# Substitutions in a minibinder against archaeal signal recognition particle 54 kDa protein

The target was the signal recognition particle 54 kDa protein from Archaea, possibly a single domain of it.

Target sequence: MVKDDQLEQQEERMERWRYVIQSMTKEEKADPDIINASRVKRIARGSGWPEHEVKELLKAYKNSKTMMKASKGRQLQGMLRKMGL

Starting binder sequence: PSPAEAAAEAEEARDAVDLSPRMRRVFRSMARGKLRAAIRTKDKGERFMLLFETAELKFALKNKRLFPPSLGSFPEFLDHMREALRRVRRAQ

Backbone model:
């Protein structure tokens, strides 16, 4: 039986990020690029989590977009080749 | 169309998902396969990537796009990852 602490850490982090996101305005959720240091401080206060958690979410979101774009390209290309398109 | 127009159309097409009944069946099959691979693998990095891809396909099936464009969509994407994670943990 293999335990995977990385997956547990991901689940706990996803839960924290839900609270952080809930403290954002609609405009911040739609365009995270507008979130400056002042907004990070307000979001942290509203969520009950430290500022570094807000910064980690923003970093993870940016990294996730980059990784998903790379995966999307490969998935679509493979599917199209299998269909002979 | 000009090469520039073709490139712009290809970029828009990468963000759009065709949800015809045939394409939905393909996406569901791919998601199941990636989830099964995530259950079998011992490589933590491969498992994380397979769970991420599973969530992407499930998100696209529900939301007509391959990636959340904003933090407003991120909680639903995380729900798909959490469900996939629960499936892996129960299987092990």
């Amino acid at each position: 039986m293999v335990k995977d602490d990385q997956l547990e850490q991901q689940e706990e982090r996803m839960e924290r990020w839900r609270y952080v996101i809930q403290s954002m305005t609609k405009e911040e959720k739609a365009d995270p690029d507008i979130i400056n240091a002042s907004r990070v401080k307000r979001i942290a206060r509203g969520s009950g989590w430290p500022e570094h958690e807000v910064k980690e979410l923003l970093k993870a979101y940016k990294n996730s977009k980059t990784m998903m774009k790379a995966s999307k390209g490969r998935q679509l290309q493979g599917m199209l080749r299998k269909m002979g398109l | 169309p000009s090469p520039a127009e073709a490139a712009a159309e290809a970029e828009e097409a990468r963000d759009a998902v065709d949800l015809s009944p045939r394409m939905r069946r393909v996406f569901r099959s791919m998601a199941r396969g990636k989830l099964r691979a995530a259950i079998r693998t011992k490589d933590k990095g491969e498992r994380f990537m397979l769970l991420f891809e599973t969530a992407e396909l499930k998100f696209a099936l529900k939301n007509k796009r391959l990636f959340p464009p904003s933090l407003g969509s991120f909680p639903e994407f995380l729900d798909h990852m959490r469900e996939a994670l629960r499936r892996v943990r129960r299987a092990q």

Nothing was measured: every structure and outcome described here is a computational prediction.

Trial 1. E56Q+P68I+L85I weakened predicted binding relative to the starting design, which remained the template, the best design so far. Binder E56 had rested against target M68, L85 had met target L7 and E11, and P68 had grazed target Y61. The variant could not be placed reliably on the target, so no new contacts explained the loss.

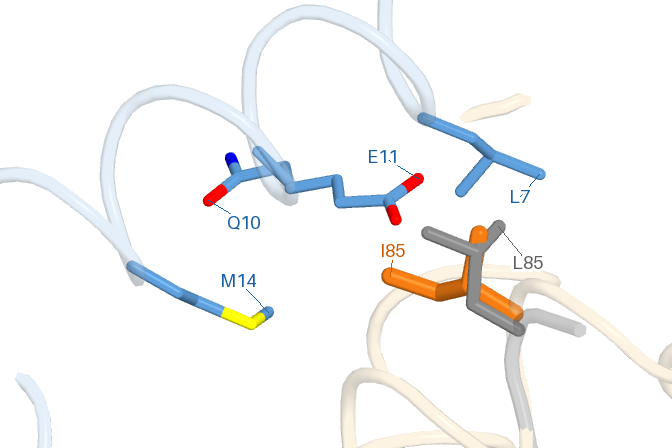
L85I overlaid on the template's pose near target L7, E11 and M14, with the old side chain gray, the new one orange and target residues blue. Each close-up shows one of several predicted models, with close polar atoms joined by dashes; only those that persist from model to model count as bonds in the text.

Trial 2. With R14E+F48Y+P68Q, predicted binding was much weaker. Binder R14 had made a backbone hydrogen bond to target K72, and F48 had leaned on target Q10. No dependable complex emerged, leaving the charge reversal, the added hydroxyl and the lost proline all possible causes.

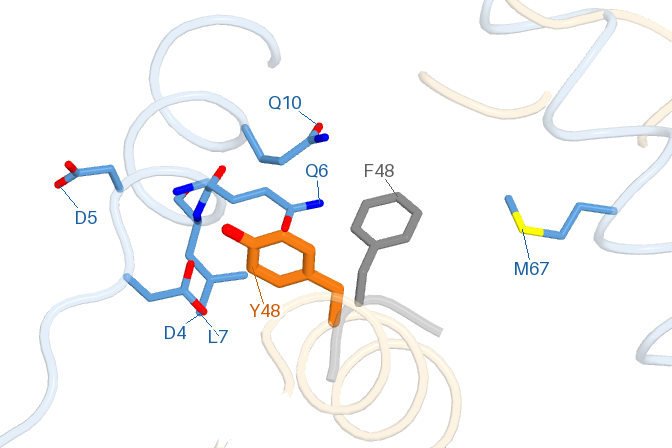
F48Y overlaid on the template's pose near target L7, Q10 and M67.

Trial 3. L71D+F74Y+F77W made predicted binding far weaker. Binder L71 had nestled among target M24, K29, P32 and Y61, and F74 against target W17, I21, L57 and Y61, while F77 had no consistent partner. The variant's position was uncertain, but such largely nonpolar surroundings would probably compensate poorly for stripping water from a carboxylate or hydroxyl.

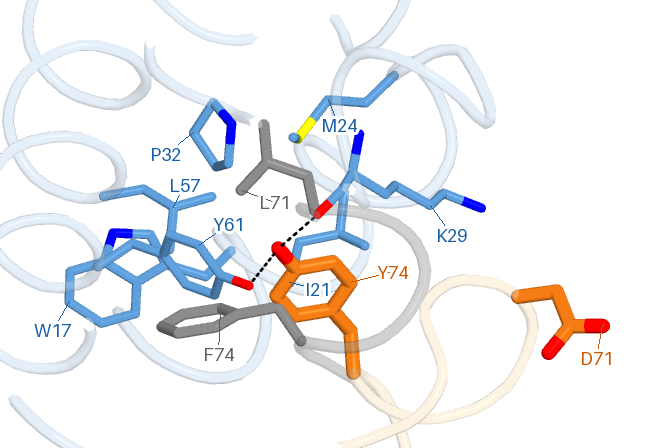
F74Y and L71D with target W17, I21, M24, P32 and Y61.

Trial 4. Predicted binding was much weaker for F27V+F48L+R82Y. In binder helix 4, R82 had lain against target M14 and formed a salt bridge with target E15, though close to the like charge of target R18. Tyrosine removed both attraction and repulsion, but without a trustworthy complex its effect could not be separated from shrinking the two phenylalanines.

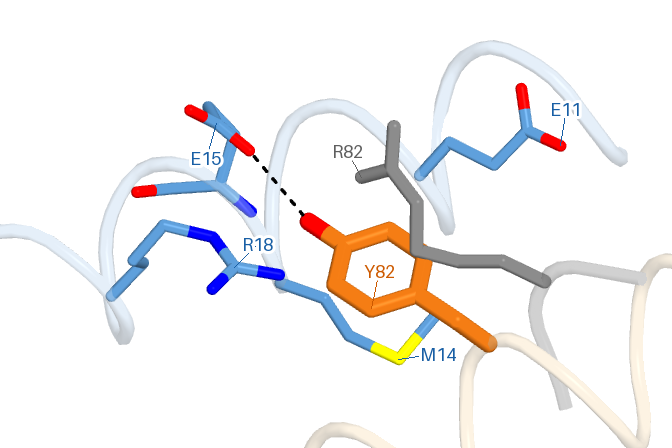
R82Y with target E11, M14, E15 and R18.

Trial 5. V26E+K34I+L66M sharply weakened predicted binding. In binder helix 2, V26 had contacted target M79 and M83 and K34 had brushed target Q75, while loop residue L66 had met target K72. A charge facing two methionines was a plausible cost, although the new arrangement was unresolved.

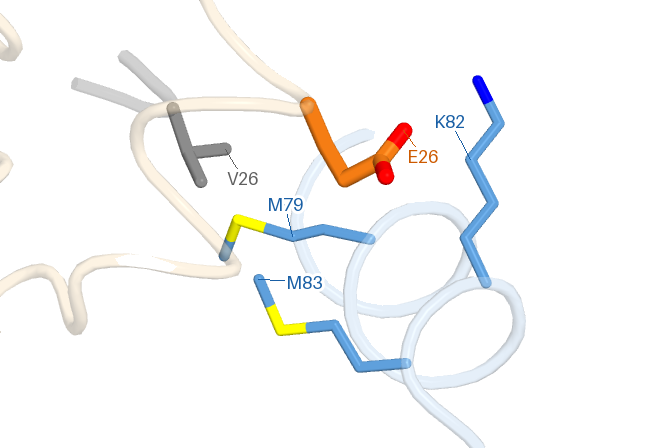
V26E overlaid on the template's pose near target M79, K82 and M83.

Trial 6. K34Q+K44R+R82W gave far weaker predicted binding and no reliable placement. The two binder lysines had only skimmed target Q75 and Q6, respectively. Suspicion therefore fell on the bulky tryptophan, which could not keep arginine's salt bridge to target E15, though it was not tested alone.

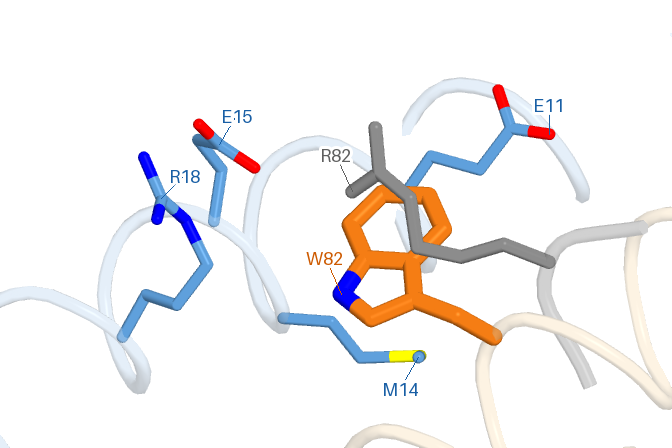
R82W with target E11, M14, E15 and R18.

Trial 7. After K44H+F77Y+D79E, predicted binding was much weaker. Of these binder residues, only D79 had held a firm contact, a salt bridge to target R18. Glutamate preserved the charge and the variant had no settled position, so the contacts did not explain the result.

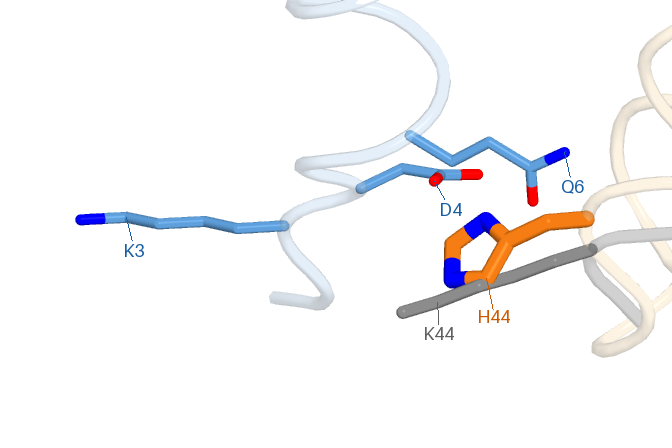
K44H overlaid on the template's pose near target K3, D4 and Q6.

Trial 8. D15E+F52D+S70D left predicted binding far weaker. Binder D15 had paired with target K72, F52 had covered target S64 and M68, and S70 had touched target A30 and made a backbone hydrogen bond to target Y61. New contacts could not be assigned, but exchanging an aromatic ring for a short acid beside methionine probably sacrificed hydrophobic packing.

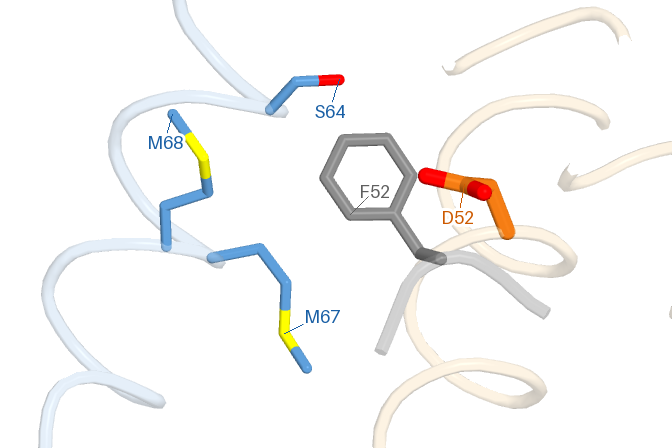
F52D with target S64, M67 and M68.

Trial 9. Much weaker predicted binding followed F27M+F74D+D79Y. The substitutions removed both the binder ring that had lain against target W17, I21, L57 and Y61 and the acid that had paired with target R18. Either loss could have accounted for the lack of a well-defined complex.

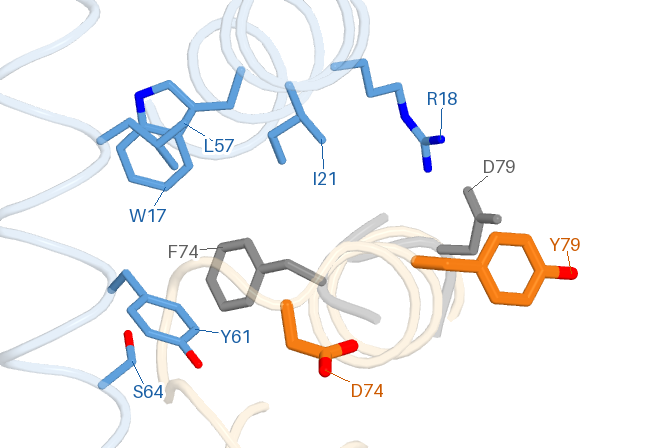
F74D and D79Y overlaid on the template's pose near target W17, R18, I21 and Y61.

Trial 10. R47L+F48L+L71K weakened predicted binding. Binder R47 and F48, in helix 3, had contacted target L7 and Q10, respectively. The variant's placement was unclear, but lysine, like aspartate before it, put a charge at binder position 71, where the target surface seemed better suited to leucine.

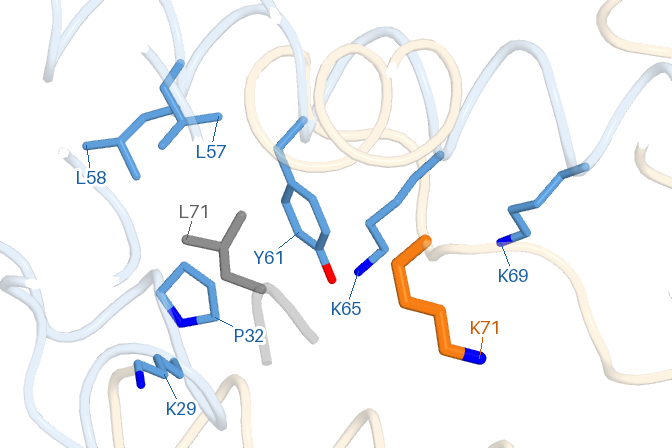
L71K overlaid on the template's pose near target K29, P32 and Y61.

Trial 11. For F48A+L71Q+R82E, predicted binding was far weaker, with no dependable structure of the complex. Alanine removed the ring beside target Q10, and glutamine made the leucine site polar. Glutamate would be expected to repel target E15, which arginine had attracted, so all three substitutions may have contributed.

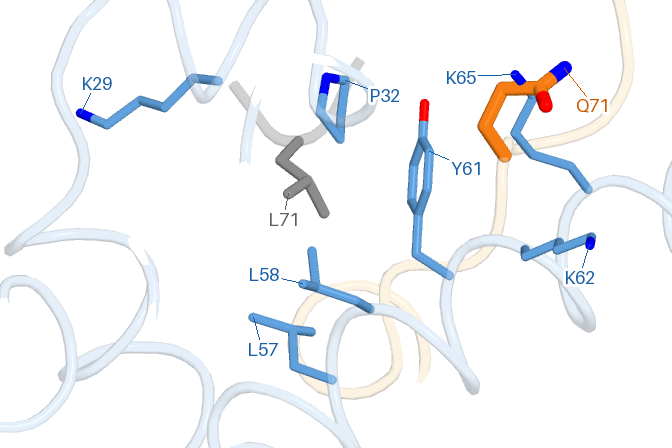
L71Q overlaid on the template's pose near target K29, P32 and Y61.

Trial 12. D18E+P68I+R82M greatly weakened predicted binding. Binder D18 and P68 had made little or no contact. Methionine could in principle still lie against target M14 but, like every replacement tried for binder R82, lacked a positive charge for target E15. With the complex unresolved, that explanation remained tentative.

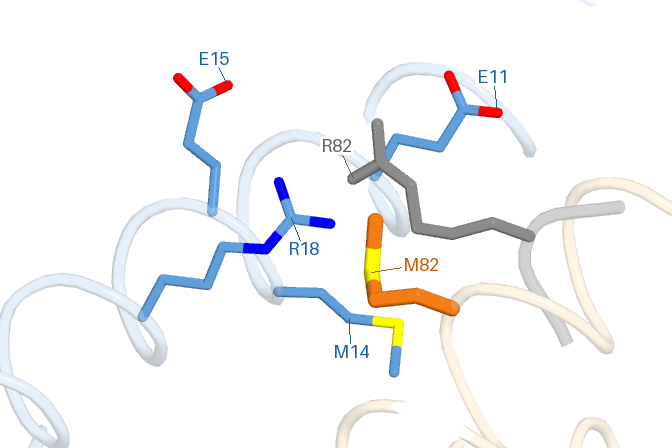
R82M with target E11, M14, E15 and R18.

Trial 13. Predicted binding became much weaker with E53P+P68L+R89Q. Binder E53 had scarcely reached target Q75, but a proline there may have distorted helix 3 by interrupting its backbone hydrogen bonds. Glutamine also gave up binder R89's salt bridge to target E8. No reliable new contacts were available to distinguish these effects.

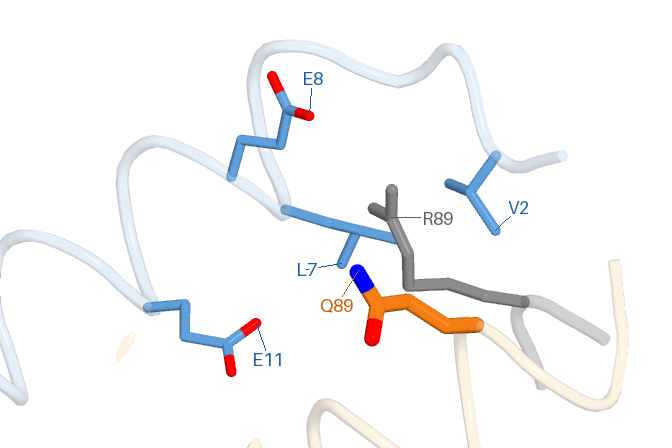
R89Q with target V2, L7, E8 and E11.

Trial 14. L57A+P68I+Q92E produced far weaker predicted binding and an uncertain placement. Binder L57 and Q92 had lacked lasting target contacts, and P68 had only grazed target Y61. The contacts offered no explanation.

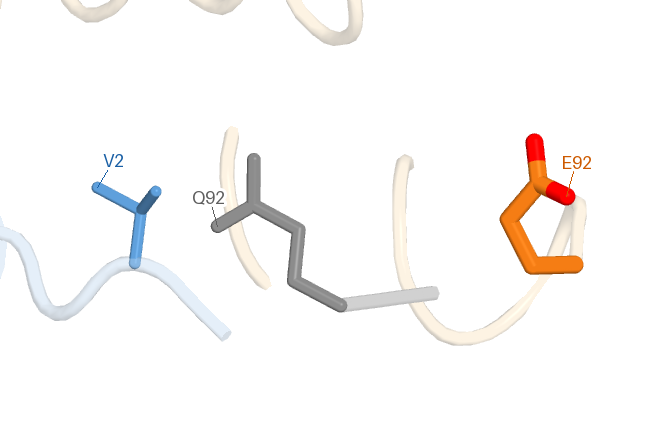
Q92E overlaid on the template's pose near target V2.

Trial 15. E56Q+K64G+L85I made predicted binding much stronger, and the variant became the template. Binder Q56 hydrogen-bonded to target Q75, whereas E56 had rested on target M68. Binder I85 kept target L7 and exchanged target E11 for M14, a more hydrophobic partner. Elsewhere, binder R22 and M23 gained contacts with target M83, and binder F67 with target Y61. Neither K64 nor G64 steadily touched the target, yet this trial differed from the first only in carrying K64G instead of P68I. The binder loop holding both positions therefore seemed important, perhaps because glycine allowed it a different shape.

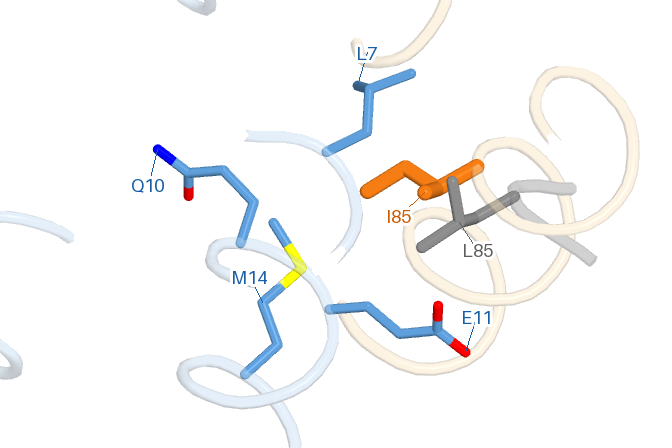
L85I with target L7, Q10, E11 and M14.

Trial 16. With S29E+L51A+P68I, predicted binding was far stronger again, and all three substitutions entered the template. Where binder P68 had brushed target Y61, I68 lay against target K65, M68 and K69, whose methionine and long lysine stems offered nonpolar surface. Binder E29 and A51 had no consistent partners. Binder A4 and E5 gained contacts around target K26, while binder E11 lost a salt bridge to target K65 and binder F67 left target Y61 and S64. P68I was the most visible contributor, but its presence in three earlier losing variants suggested that any benefit depended on the accompanying substitutions.

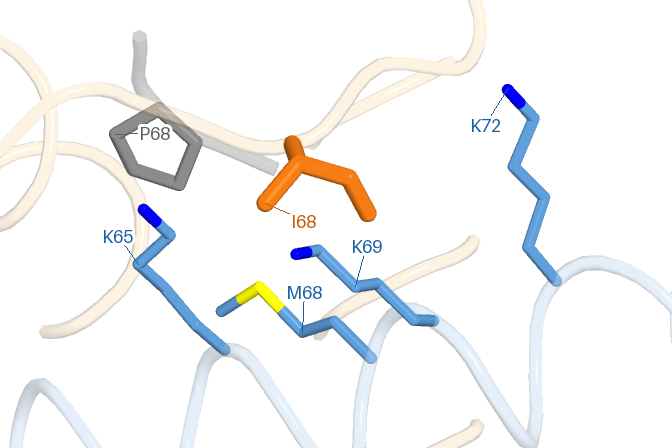
P68I with target K65, M68, K69 and K72, the old binder overlaid on the new pose.

Trial 17. V26Q+F52I+P75W gave much weaker predicted binding than the new template. Binder Q26 kept target M79 and M83 but lost target K82, and set a polar amide beside the methionines. Binder I52 retained target M67 but no longer reached S64 or M68, and W75 met target R18 where proline had met I21. Binder E53 and G72 gained contacts with target Q75 and K29, while binder A4 and M30 lost target K26 and G78. Poorer nonpolar packing probably outweighed the gains.

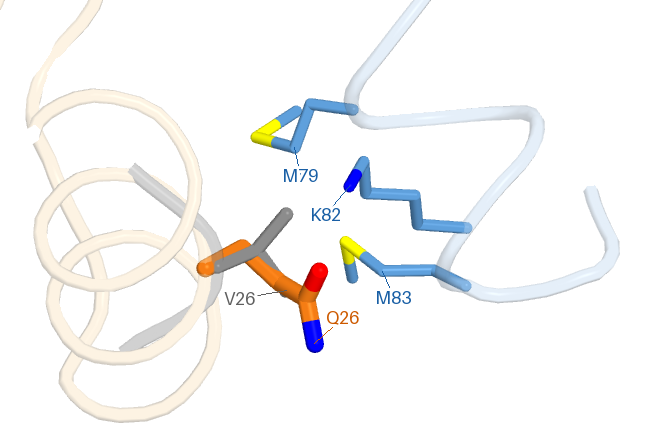
V26Q with target M79, K82 and M83.

Trial 18. L66F+L71N+F77Q left predicted binding far weaker, and the template stood. Binder L66 had contacted target K72 and L76, and F77 had by now settled against target M68. Binder L71 had filled the site formed by target I21, M24, K29, P32 and Y61. The variant could not be positioned reliably, but replacing two hydrophobic side chains with amides was a likely cost.

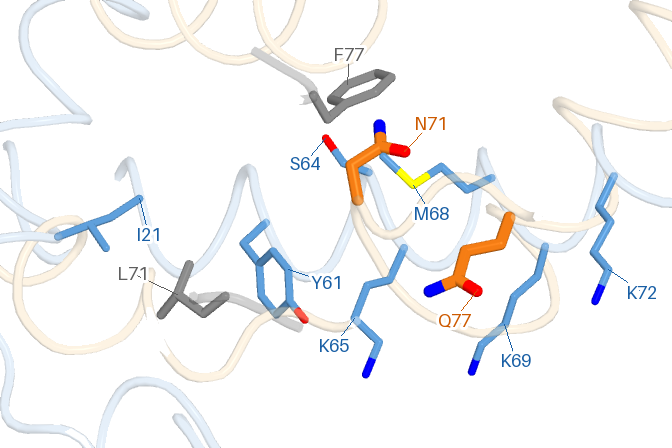
L71N and F77Q overlaid on the template's pose near target I21, Y61 and M68.

The best design came from trial 16 and carried S29E+L51A+E56Q+K64G+P68I+L85I. Its predicted binding was much stronger than the starting design's, and its interface was modelled with confidence.

Final binder sequence: PSPAEAAAEAEEARDAVDLSPRMRRVFREMARGKLRAAIRTKDKGERFMLAFETAQLKFALKNGRLFIPSLGSFPEFLDHMREAIRRVRRAQ

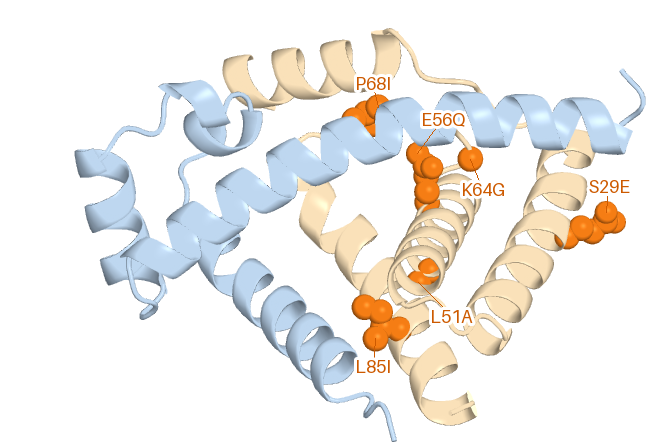
The final complex, with the target pale blue, the binder pale orange and side chains that differ from the start as orange spheres.

The predictions favored a broad hydrophobic face on the binder. In helix 4, this meant leucine at 71 and phenylalanine at 74 around target Y61, with binder L78, M81 and I85 along target M14. Binder F52, I68 and F77 supplied aromatic and branched side chains around target M68, and binder M23, V26 and M30 covered the patch around target M79.

Around that face, the predictions favored matched polar partners: glutamine at binder 56 to hydrogen-bond with target S71, Q75 and the backbone of M68, aspartate at 79 opposite target R18, and arginines at 82, 86 and 89 along the acidic stretch of target E8, E11 and E15. Isoleucine at binder 68 was favored only in the design that also had glycine at 64.

The predictions disfavored variants with charged or polar side chains at binder 26, 71 or 74, a lost ring at 52, any tested replacement of F48 or R82, or proline at 53 within helix 3. Because substitutions always came in groups, these preferences remained inferences rather than isolated effects.